Mutating a helical minibinder against a Chryseobacterium DUF1573 protein

The surface covered by the binder consisted of a short stretch of strand and the loops near it, where proline, isoleucine and leucine side chains lay among lysines and an arginine. It belonged to a DUF1573 domain-containing protein from the Chryseobacterium group, and the binder was a helical miniprotein of 91 residues. All structures and binding outcomes here were computational estimates, and none was measured.

Target sequence: MKNLLTTLFVLGSVAMLSAQTISFDKTTIDYGKVPYAGPSEKVFTVSNRGDKPLIISKVVASCGCTTPKWSRQPILPGKSAKITVGYDTTIAGEFLKLIEVHSNDPVQGRAALYIKGKIDPKK

Starting binder sequence: DSLADEVMEVFLDYMAEYAGADEEDKEYFKKEYLRAKKAGSKKAMKRFKRKMIKRRRELAEELPDEDYDYEEVAELVTGILNMLVDLMANQ

Co-folded model of the target and the binder:
Amino acid sequence: MKNLLTTLFVLGSVAMLSAQTISFDKTTIDYGKVPYAGPSEKVFTVSNRGDKPLIISKVVASCGCTTPKWSRQPILPGKSAKITVGYDTTIAGEFLKLIEVHSNDPVQGRAALYIKGKIDPKK
Amino acid sequence: DSLADEVMEVFLDYMAEYAGADEEDKEYFKKEYLRAKKAGSKKAMKRFKRKMIKRRRELAEELPDEDYDYEEVAELVTGILNMLVDLMANQ
């Protein structure tokens, strides 16, 4: 006797629909140890793994010390774009900052990215 | 072309969700898109973009703006329309 529940689950899995799907090369970038006022920019690569156009509607930094830059044009299926994040490296000490990426991805419409590191004190 | 049509769908969804477009607005946008696509000229595509931006501005004046950053909406709408026009021009 065939398992009807298993058959329905398999059919349901195959019926997963087309959509825009946001994907990141990394969700955390560690600056490591950075000299005072040292290099401040890091890049997240955002990819559209889905089959519909992806838009990033908003990129929200947790503080003014973190400055995101991104393109407002759609990311077409199979294409990638960059989110560039600057950190104020004149703020000495350890940091861990959240960057929230809002998109039209129906599952991951709000994604979390992090930057962390330690800025040496001014000499 | 299928890619331009899909970006147009993203535009329609965005305008409805974030810019206050109703079903009559969506029909207007579709009609103007098809007109520009049929005409196929850069002039027609610029006219289409201008009409879409004009309607976005009118909608922004009609809505309470407490919940939305209208500058962010304007920037994103322009970004979507720029890609849409580029796709239409390359077909």

In the starting model, helix 1 of the binder lay along target Lys52, Pro53, Ile55 and Leu76, while helix 4 met target Ile55, Ser57, Lys58, Arg72, Pro74 and Leu76. Both chains began with a leucine at position 76. Every mutation was made in the binder, and each step was compared with the parent sequence, meaning the best design up to that point.

Step 1. V10T changed binder Val10, in helix 1, which rested against target Pro53 and Ile55. With V10T applied, predicted binding to the target was reduced, and the parent sequence was kept. Thr10 still touched Ile55 but no longer Pro53. Threonine has nearly the shape of valine, with a hydroxyl in place of a methyl, so the likely cost was a polar group set against a nonpolar surface.

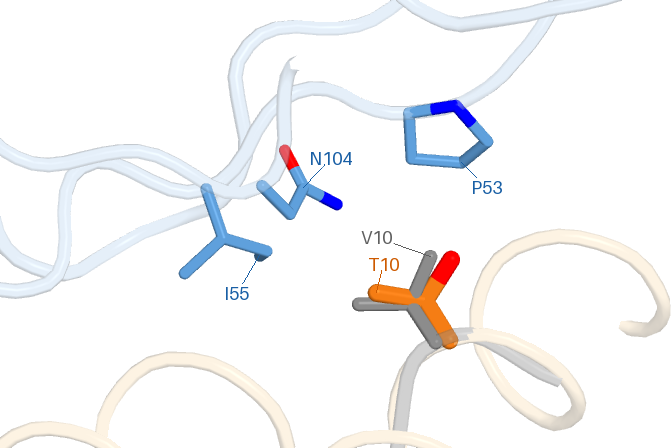
V10T beside target Pro53, Ile55 and Asn104, with the old side chain in gray, the new one in orange and target residues in blue. Dashes in these pictures mark polar contacts in a single prediction; the text goes by what most predictions agree on, which may be fewer bonds.

Step 2. M83F replaced binder Met83, in helix 4, which lay against target Pro74 and Leu76. Swapped into the parent sequence, the change severely impaired modelled binding and was dropped. The variant could not be placed reliably on the target. Methionine can bend to follow a surface, and a rigid ring probably could not fit the same space.

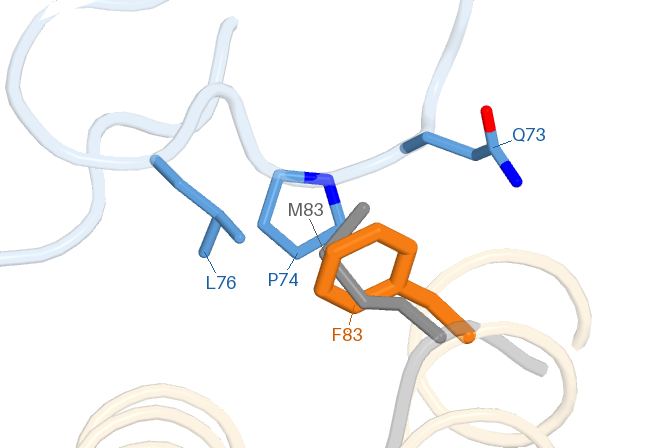
M83F with target Gln73, Pro74 and Leu76.

Step 3. L3V+E72H+N82D altered binder Leu3 in helix 1, which touched target Leu76, and two helix 4 residues: Glu72, which lay against target Lys58, and Asn82, which grazed target Gln73. The set, when placed in the parent sequence, shifted predicted binding very unfavorably and was discarded. No dependable binding arrangement emerged. Shortening a nonpolar side chain or removing an acid near a lysine could each have hurt, but this step could not apportion the loss.

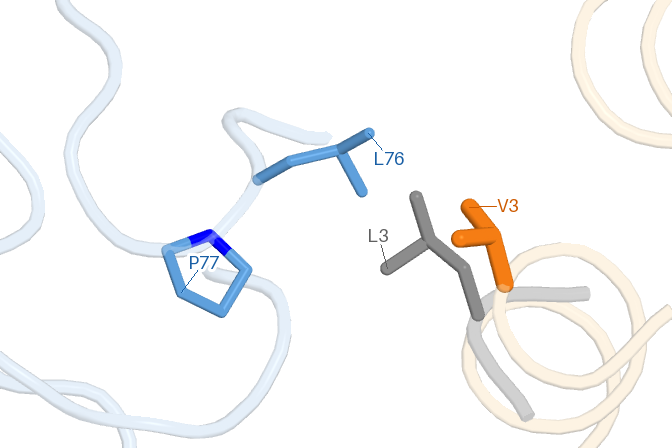
L3V near target Leu76 and Pro77.

Step 4. G79H added a side chain at binder Gly79, where helix 4 brushed past target Arg72, Gln73 and Pro74. The mutation was expected to weaken the complex greatly and was not kept. The binder's position became uncertain. Glycine probably let the helix approach this loop closely, leaving no room for an imidazole ring.

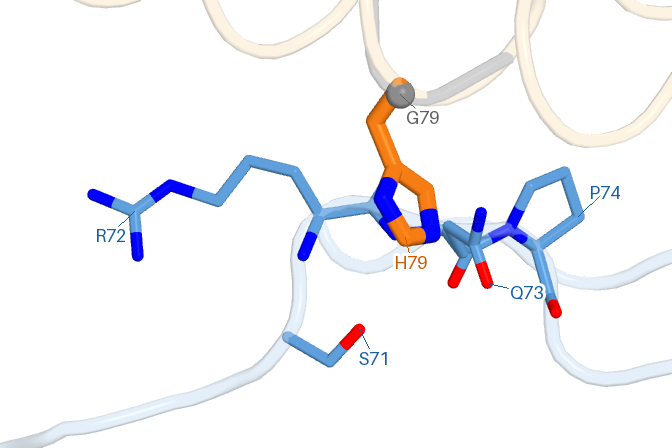
G79H, with the variant laid onto the parent's pose, beside target Ser71, Arg72, Gln73 and Pro74.

Step 5. I80G removed the side chain of binder Ile80, in helix 4, which spanned target Ile55 and Pro74. With I80G applied, computed binding fell sharply, so the parent sequence stood. The model gave no trustworthy placement. Glycine presumably left a gap in the nonpolar middle of the interface and may also have loosened the helix.

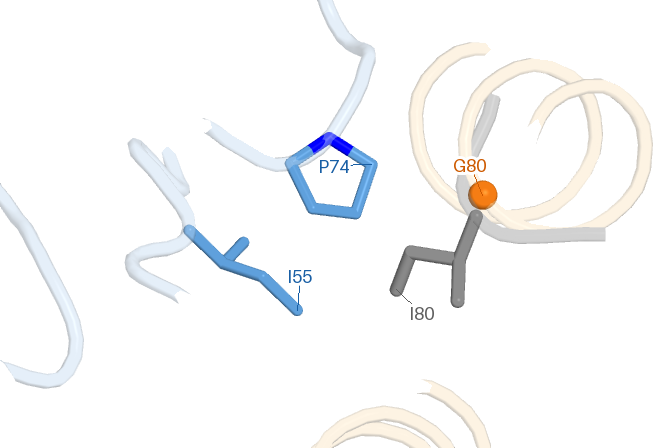
I80G with target Ile55 and Pro74.

Step 6. V10A returned to binder Val10 and its contacts with target Pro53 and Ile55. Swapped into the parent sequence, the change boosted predicted binding and was carried forward. Ala10 made only light contact with Ile55, so added contact at this position did not explain the gain. Alanine favors a helix more than valine or threonine does, and its small nonpolar side chain may have let helix 1 settle more comfortably.

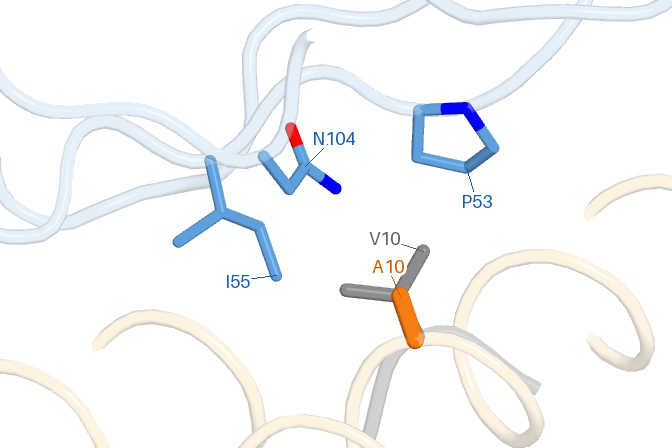
V10A with target Pro53, Ile55 and Asn104.

Step 7. V7I lengthened binder Val7, in helix 1, which sat against target Pro53. The mutation, when placed in the parent sequence, shifted modelled binding unfavorably and was set aside. Ile7 kept Pro53 and also reached target Leu76. The added contact did not account for the decline, although the extra carbon may have crowded a spot that valine already filled.

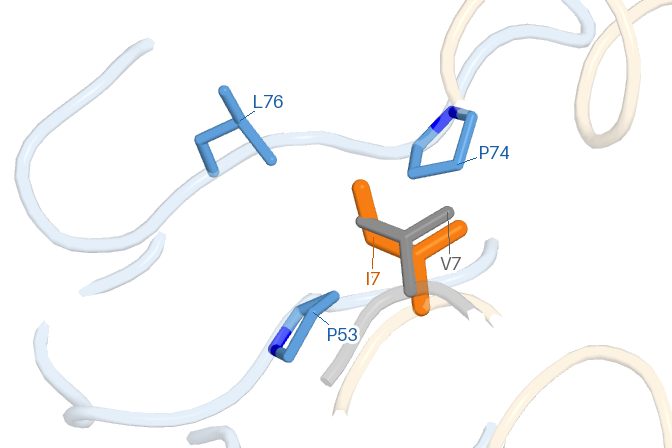
V7I among target Pro53, Pro74 and Leu76.

Step 8. E6Q neutralized binder Glu6, in helix 1, which formed a salt bridge with target Lys52 and leaned on target Pro53. The mutation was expected to leave the complex essentially unchanged, and the parent sequence was retained. Gln6 stayed on Pro53, but the salt bridge disappeared, as did the contact between binder Leu3 and target Leu76. The charge pair apparently contributed little, as is common where water can reach both partners.

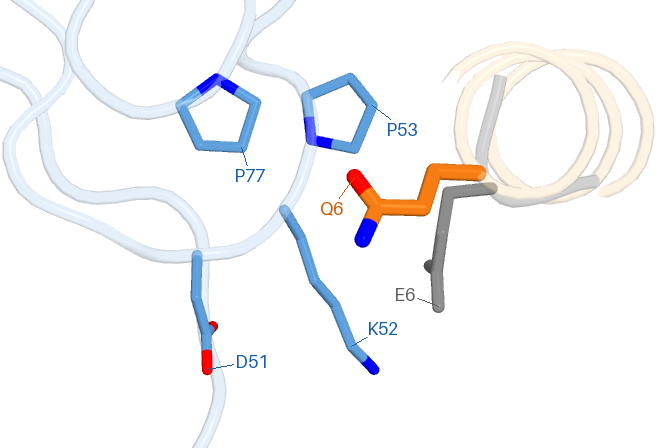
E6Q near target Asp51, Lys52, Pro53 and Pro77.

Step 9. E72H, this time alone, replaced binder Glu72 next to target Lys58. With E72H applied, predicted binding was greatly reduced, and the mutation was dropped. His72 touched target Lys58 and Trp70 and hydrogen-bonded to the backbone of target Ser57, yet these contacts did not rescue it. A negative charge near Lys58 and Arg72 of the target probably mattered more. This mutation might have been enough to cause the loss in step 3.

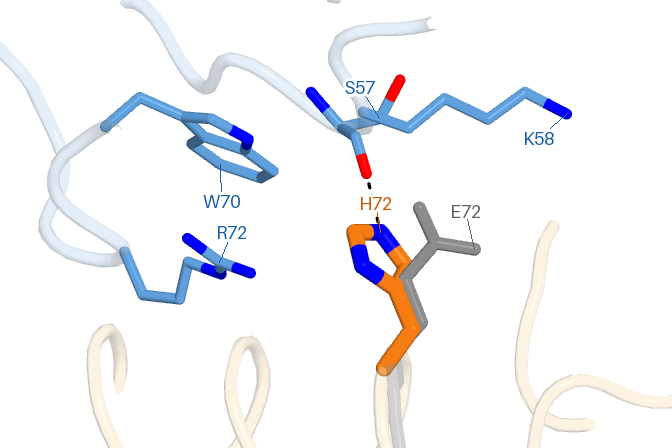
E72H with target Ser57, Lys58, Trp70 and Arg72.

Step 10. E6Q+Y18W+E75Q changed binder Glu6, which met target Lys52 and Pro53, binder Tyr18 in helix 1, which lay on target Ser57, and binder Glu75 in helix 4, which paired with target Arg72. Swapped into the parent sequence, the set did not appreciably alter computed binding and was not adopted. Gln6 kept only Pro53, Trp18 had no stable target contact, and binder Leu3 again lost target Leu76. Gln75 hydrogen-bonded to Arg72, while binder Glu72 took over the salt bridge to that arginine, which may have cushioned the loss of charge.

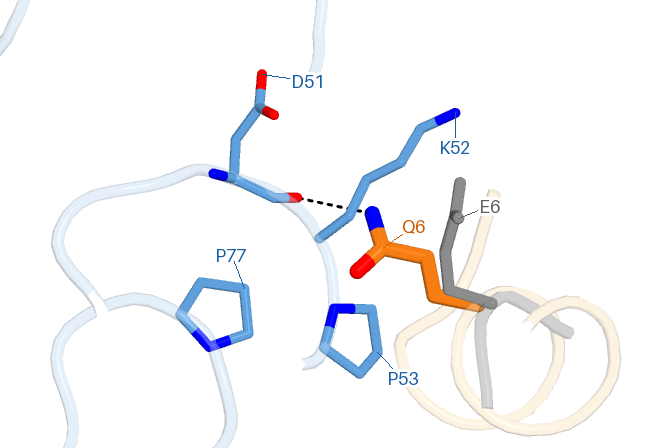
E6Q, from the triple variant, near target Asp51, Lys52, Pro53 and Pro77.

Step 11. L76V shortened binder Leu76, in helix 4, which pressed against target Ser57 and Arg72. The mutation, when placed in the parent sequence, shifted predicted binding favorably and joined V10A in the new parent. Val76 kept Arg72 but lost Ser57 in this model, and binder Glu75 gained close contact with Arg72. The shorter side chain may have let helix 4 fit more snugly against the arginine.

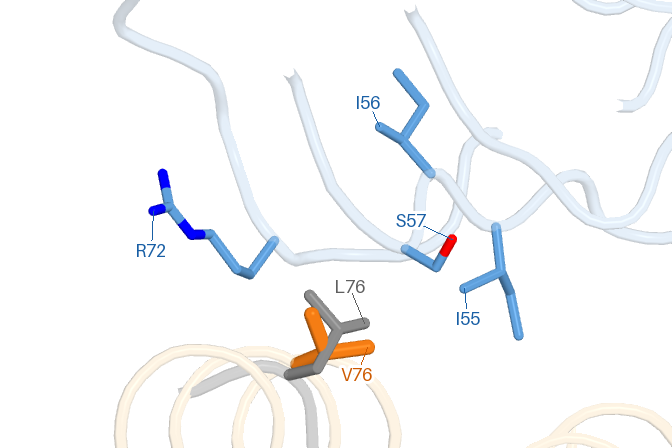
L76V with target Ile55, Ile56, Ser57 and Arg72.

Step 12. Y68F removed the hydroxyl of binder Tyr68, a loop residue with no persistent target contact. The mutation was expected to leave the complex about as it was, and the parent sequence was kept. Phe68 also stayed clear of the target, so the hydroxyl seemed to play little part in the interface.

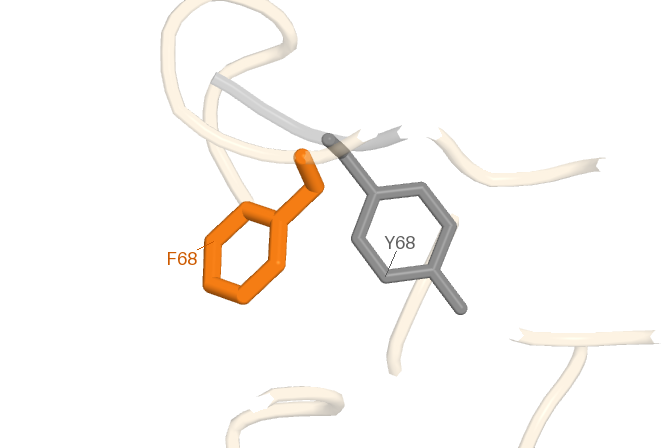
Y68F, with no target residue close enough to be drawn.

Step 13. E6L+A10P+Y14R changed three helix 1 residues of the binder: Glu6, at target Lys52 and Pro53; Ala10, on target Ile55; and Tyr14, on target Ile55 and Ser57. With the set applied, modelled binding dropped steeply, and it was discarded. No reliable complex was obtained. Proline tends to break a helix, and arginine brought charge toward the nonpolar Ile55, but none of the three mutations was tested separately.

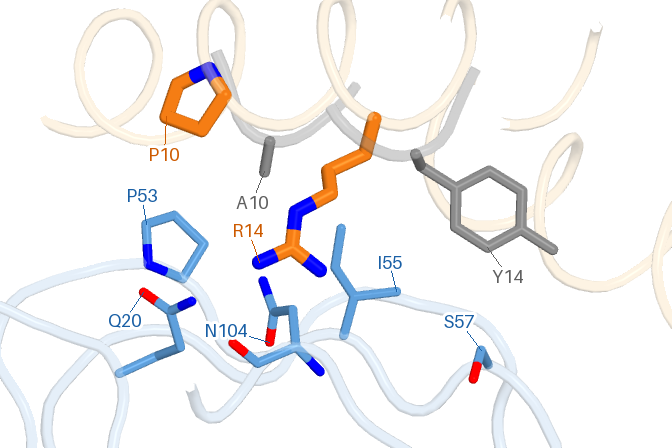
Y14R and A10P, with the variant laid onto the parent's pose, near target Gln20, Pro53, Ile55, Ser57 and Asn104.

Step 14. A10V+Y14F+M83F altered binder Ala10 (on target Ile55), Tyr14 (on target Ile55 and Ser57) and Met83 (on target Pro74 and Leu76). Swapped into the parent sequence, the combination badly impaired predicted binding and was not kept. Its placement on the target was unresolved. M83F had done similar damage alone and A10V undid an earlier gain, so the result said little about Y14F.

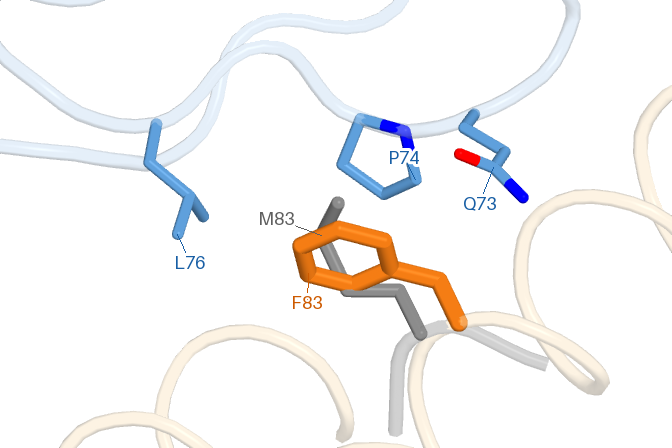
M83F, from the triple variant, with target Gln73, Pro74 and Leu76.

Step 15. M83Y put tyrosine in place of binder Met83, against target Pro74 and Leu76. The mutation, when placed in the parent sequence, shifted computed binding very unfavorably and was dropped. Tyr83 touched both residues and target Gln73 as well, while binder Glu6 lost its salt bridge to target Lys52. As with phenylalanine, the ring was probably too bulky, and it may have nudged the whole binder out of position.

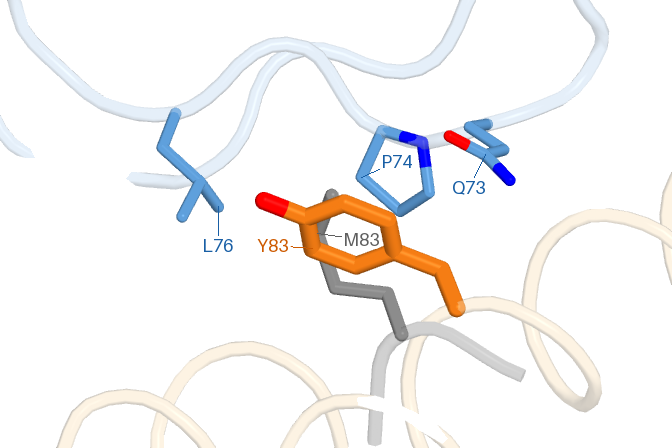
M83Y with target Gln73, Pro74 and Leu76.

Step 16. E6Y replaced binder Glu6, the partner of target Lys52 and neighbor of target Pro53. The mutation was expected to weaken the complex, and the parent sequence stood. Tyr6 lay against both residues without a salt bridge. Since glutamine had given up the same bridge at no evident cost, the size or stiffness of the ring was the likelier cause.

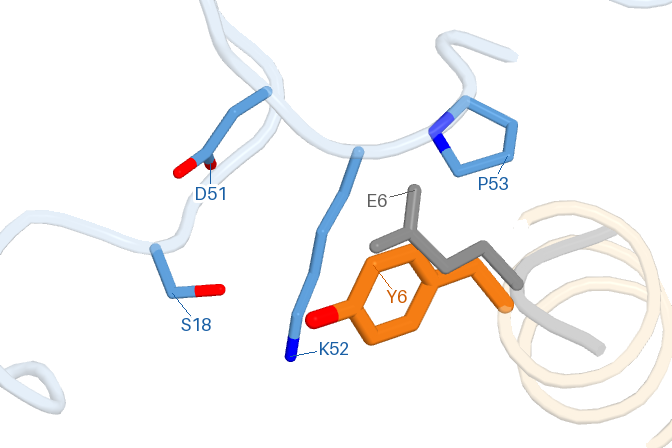
E6Y near target Ser18, Asp51, Lys52 and Pro53.

Step 17. E6Q+Y14F+D86E changed binder Glu6 (at target Lys52 and Pro53), Tyr14 (on target Ile55 and Ser57) and Asp86, a helix 4 residue with no lasting target contact. With the set applied, predicted binding was enhanced, and all three mutations entered the parent sequence. Gln6 retained Pro53, Phe14 retained Ser57, and Glu86 stayed off the target, so their contacts offered no explanation. Phenylalanine sheds a hydroxyl that can be costly to bury, and glutamate suits a helix better than aspartate. E6Q had been neutral in an earlier parent, but no single mutation could be credited.

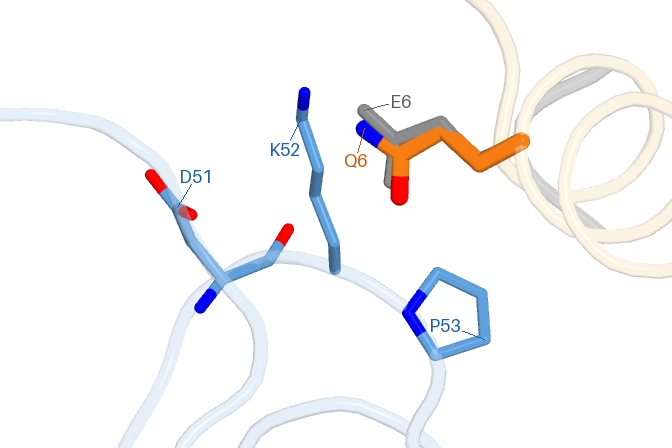
E6Q, combined here with Y14F and D86E, near target Asp51, Lys52 and Pro53.

Step 18. E72K+V76I+M83Q altered three helix 4 residues of the binder: Glu72, at target Lys58; Val76, by then touching target Ser57, Trp70 and Arg72; and Met83, on target Gln73, Pro74 and Leu76. Swapped into the parent sequence, the set strongly impaired modelled binding and was discarded. Lys72 made no stable target contact, and Ile76 kept Ser57 and Arg72 but not Trp70. Gln83 stayed on Pro74 and Leu76 and hydrogen-bonded to the Pro74 backbone, while binder Ala10 and Phe14 lost target Ile55 and Ser57, respectively. Repulsion between Lys72 and the target's basic residues would fit step 9, though added bulk at 76 or polarity at 83 could also have contributed.

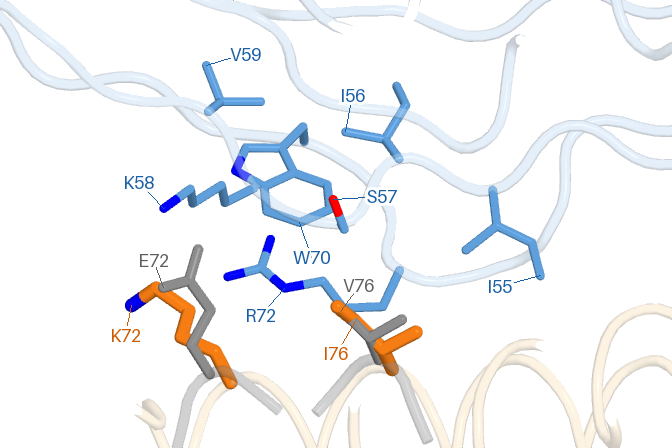
V76I and E72K with target Ile55, Ile56, Ser57, Lys58, Val59, Trp70 and Arg72.

The best design overall came from step 17 and carried E6Q+V10A+Y14F+L76V+D86E. It was predicted to bind far better than the starting design, with a confidently modelled interface.

Final binder sequence: DSLADQVMEAFLDFMAEYAGADEEDKEYFKKEYLRAKKAGSKKAMKRFKRKMIKRRRELAEELPDEDYDYEEVAEVVTGILNMLVELMANQ

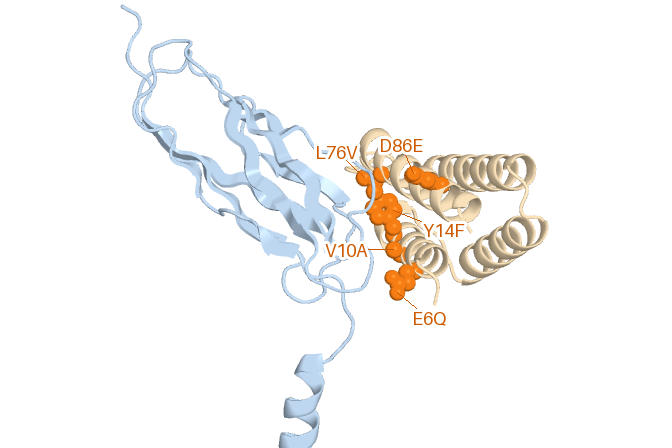
The final complex, with the target in pale blue, the binder in pale orange and the side chains that differ from the start as orange spheres.

The predictions favored a close, mostly nonpolar fit over target Pro53, Ile55, Pro74 and Leu76. On binder helix 4, this meant the branched Ile80 across Ile55 and Pro74, the flexible Met83 on Pro74 and Leu76, and glycine at 79 beside the target loop. The compact binder Val76 suited target Ser57, Trp70 and Arg72. Toward the target's Lys58 and Arg72, the models favored an acid at binder position 72, with Glu75 supplying a salt bridge that appeared more replaceable.

On binder helix 1, the predictions favored modest side chains: Val7 on target Pro53, Ala10 on target Ile55, and either glutamate or glutamine at 6. Binder Leu3 on target Leu76, and Phe14 and the hydrogen-bonding Tyr18 at target Ser57, completed the interface, although none of these positions was tested alone. The models disfavored aromatic rings at binder positions 6, 72, 79 and 83, threonine at 10, extra bulk at 7 and loss of the side chain at 80. Several variants touched more of the target and were still predicted to bind less well, so fit and charge appeared to be better guides than added contact.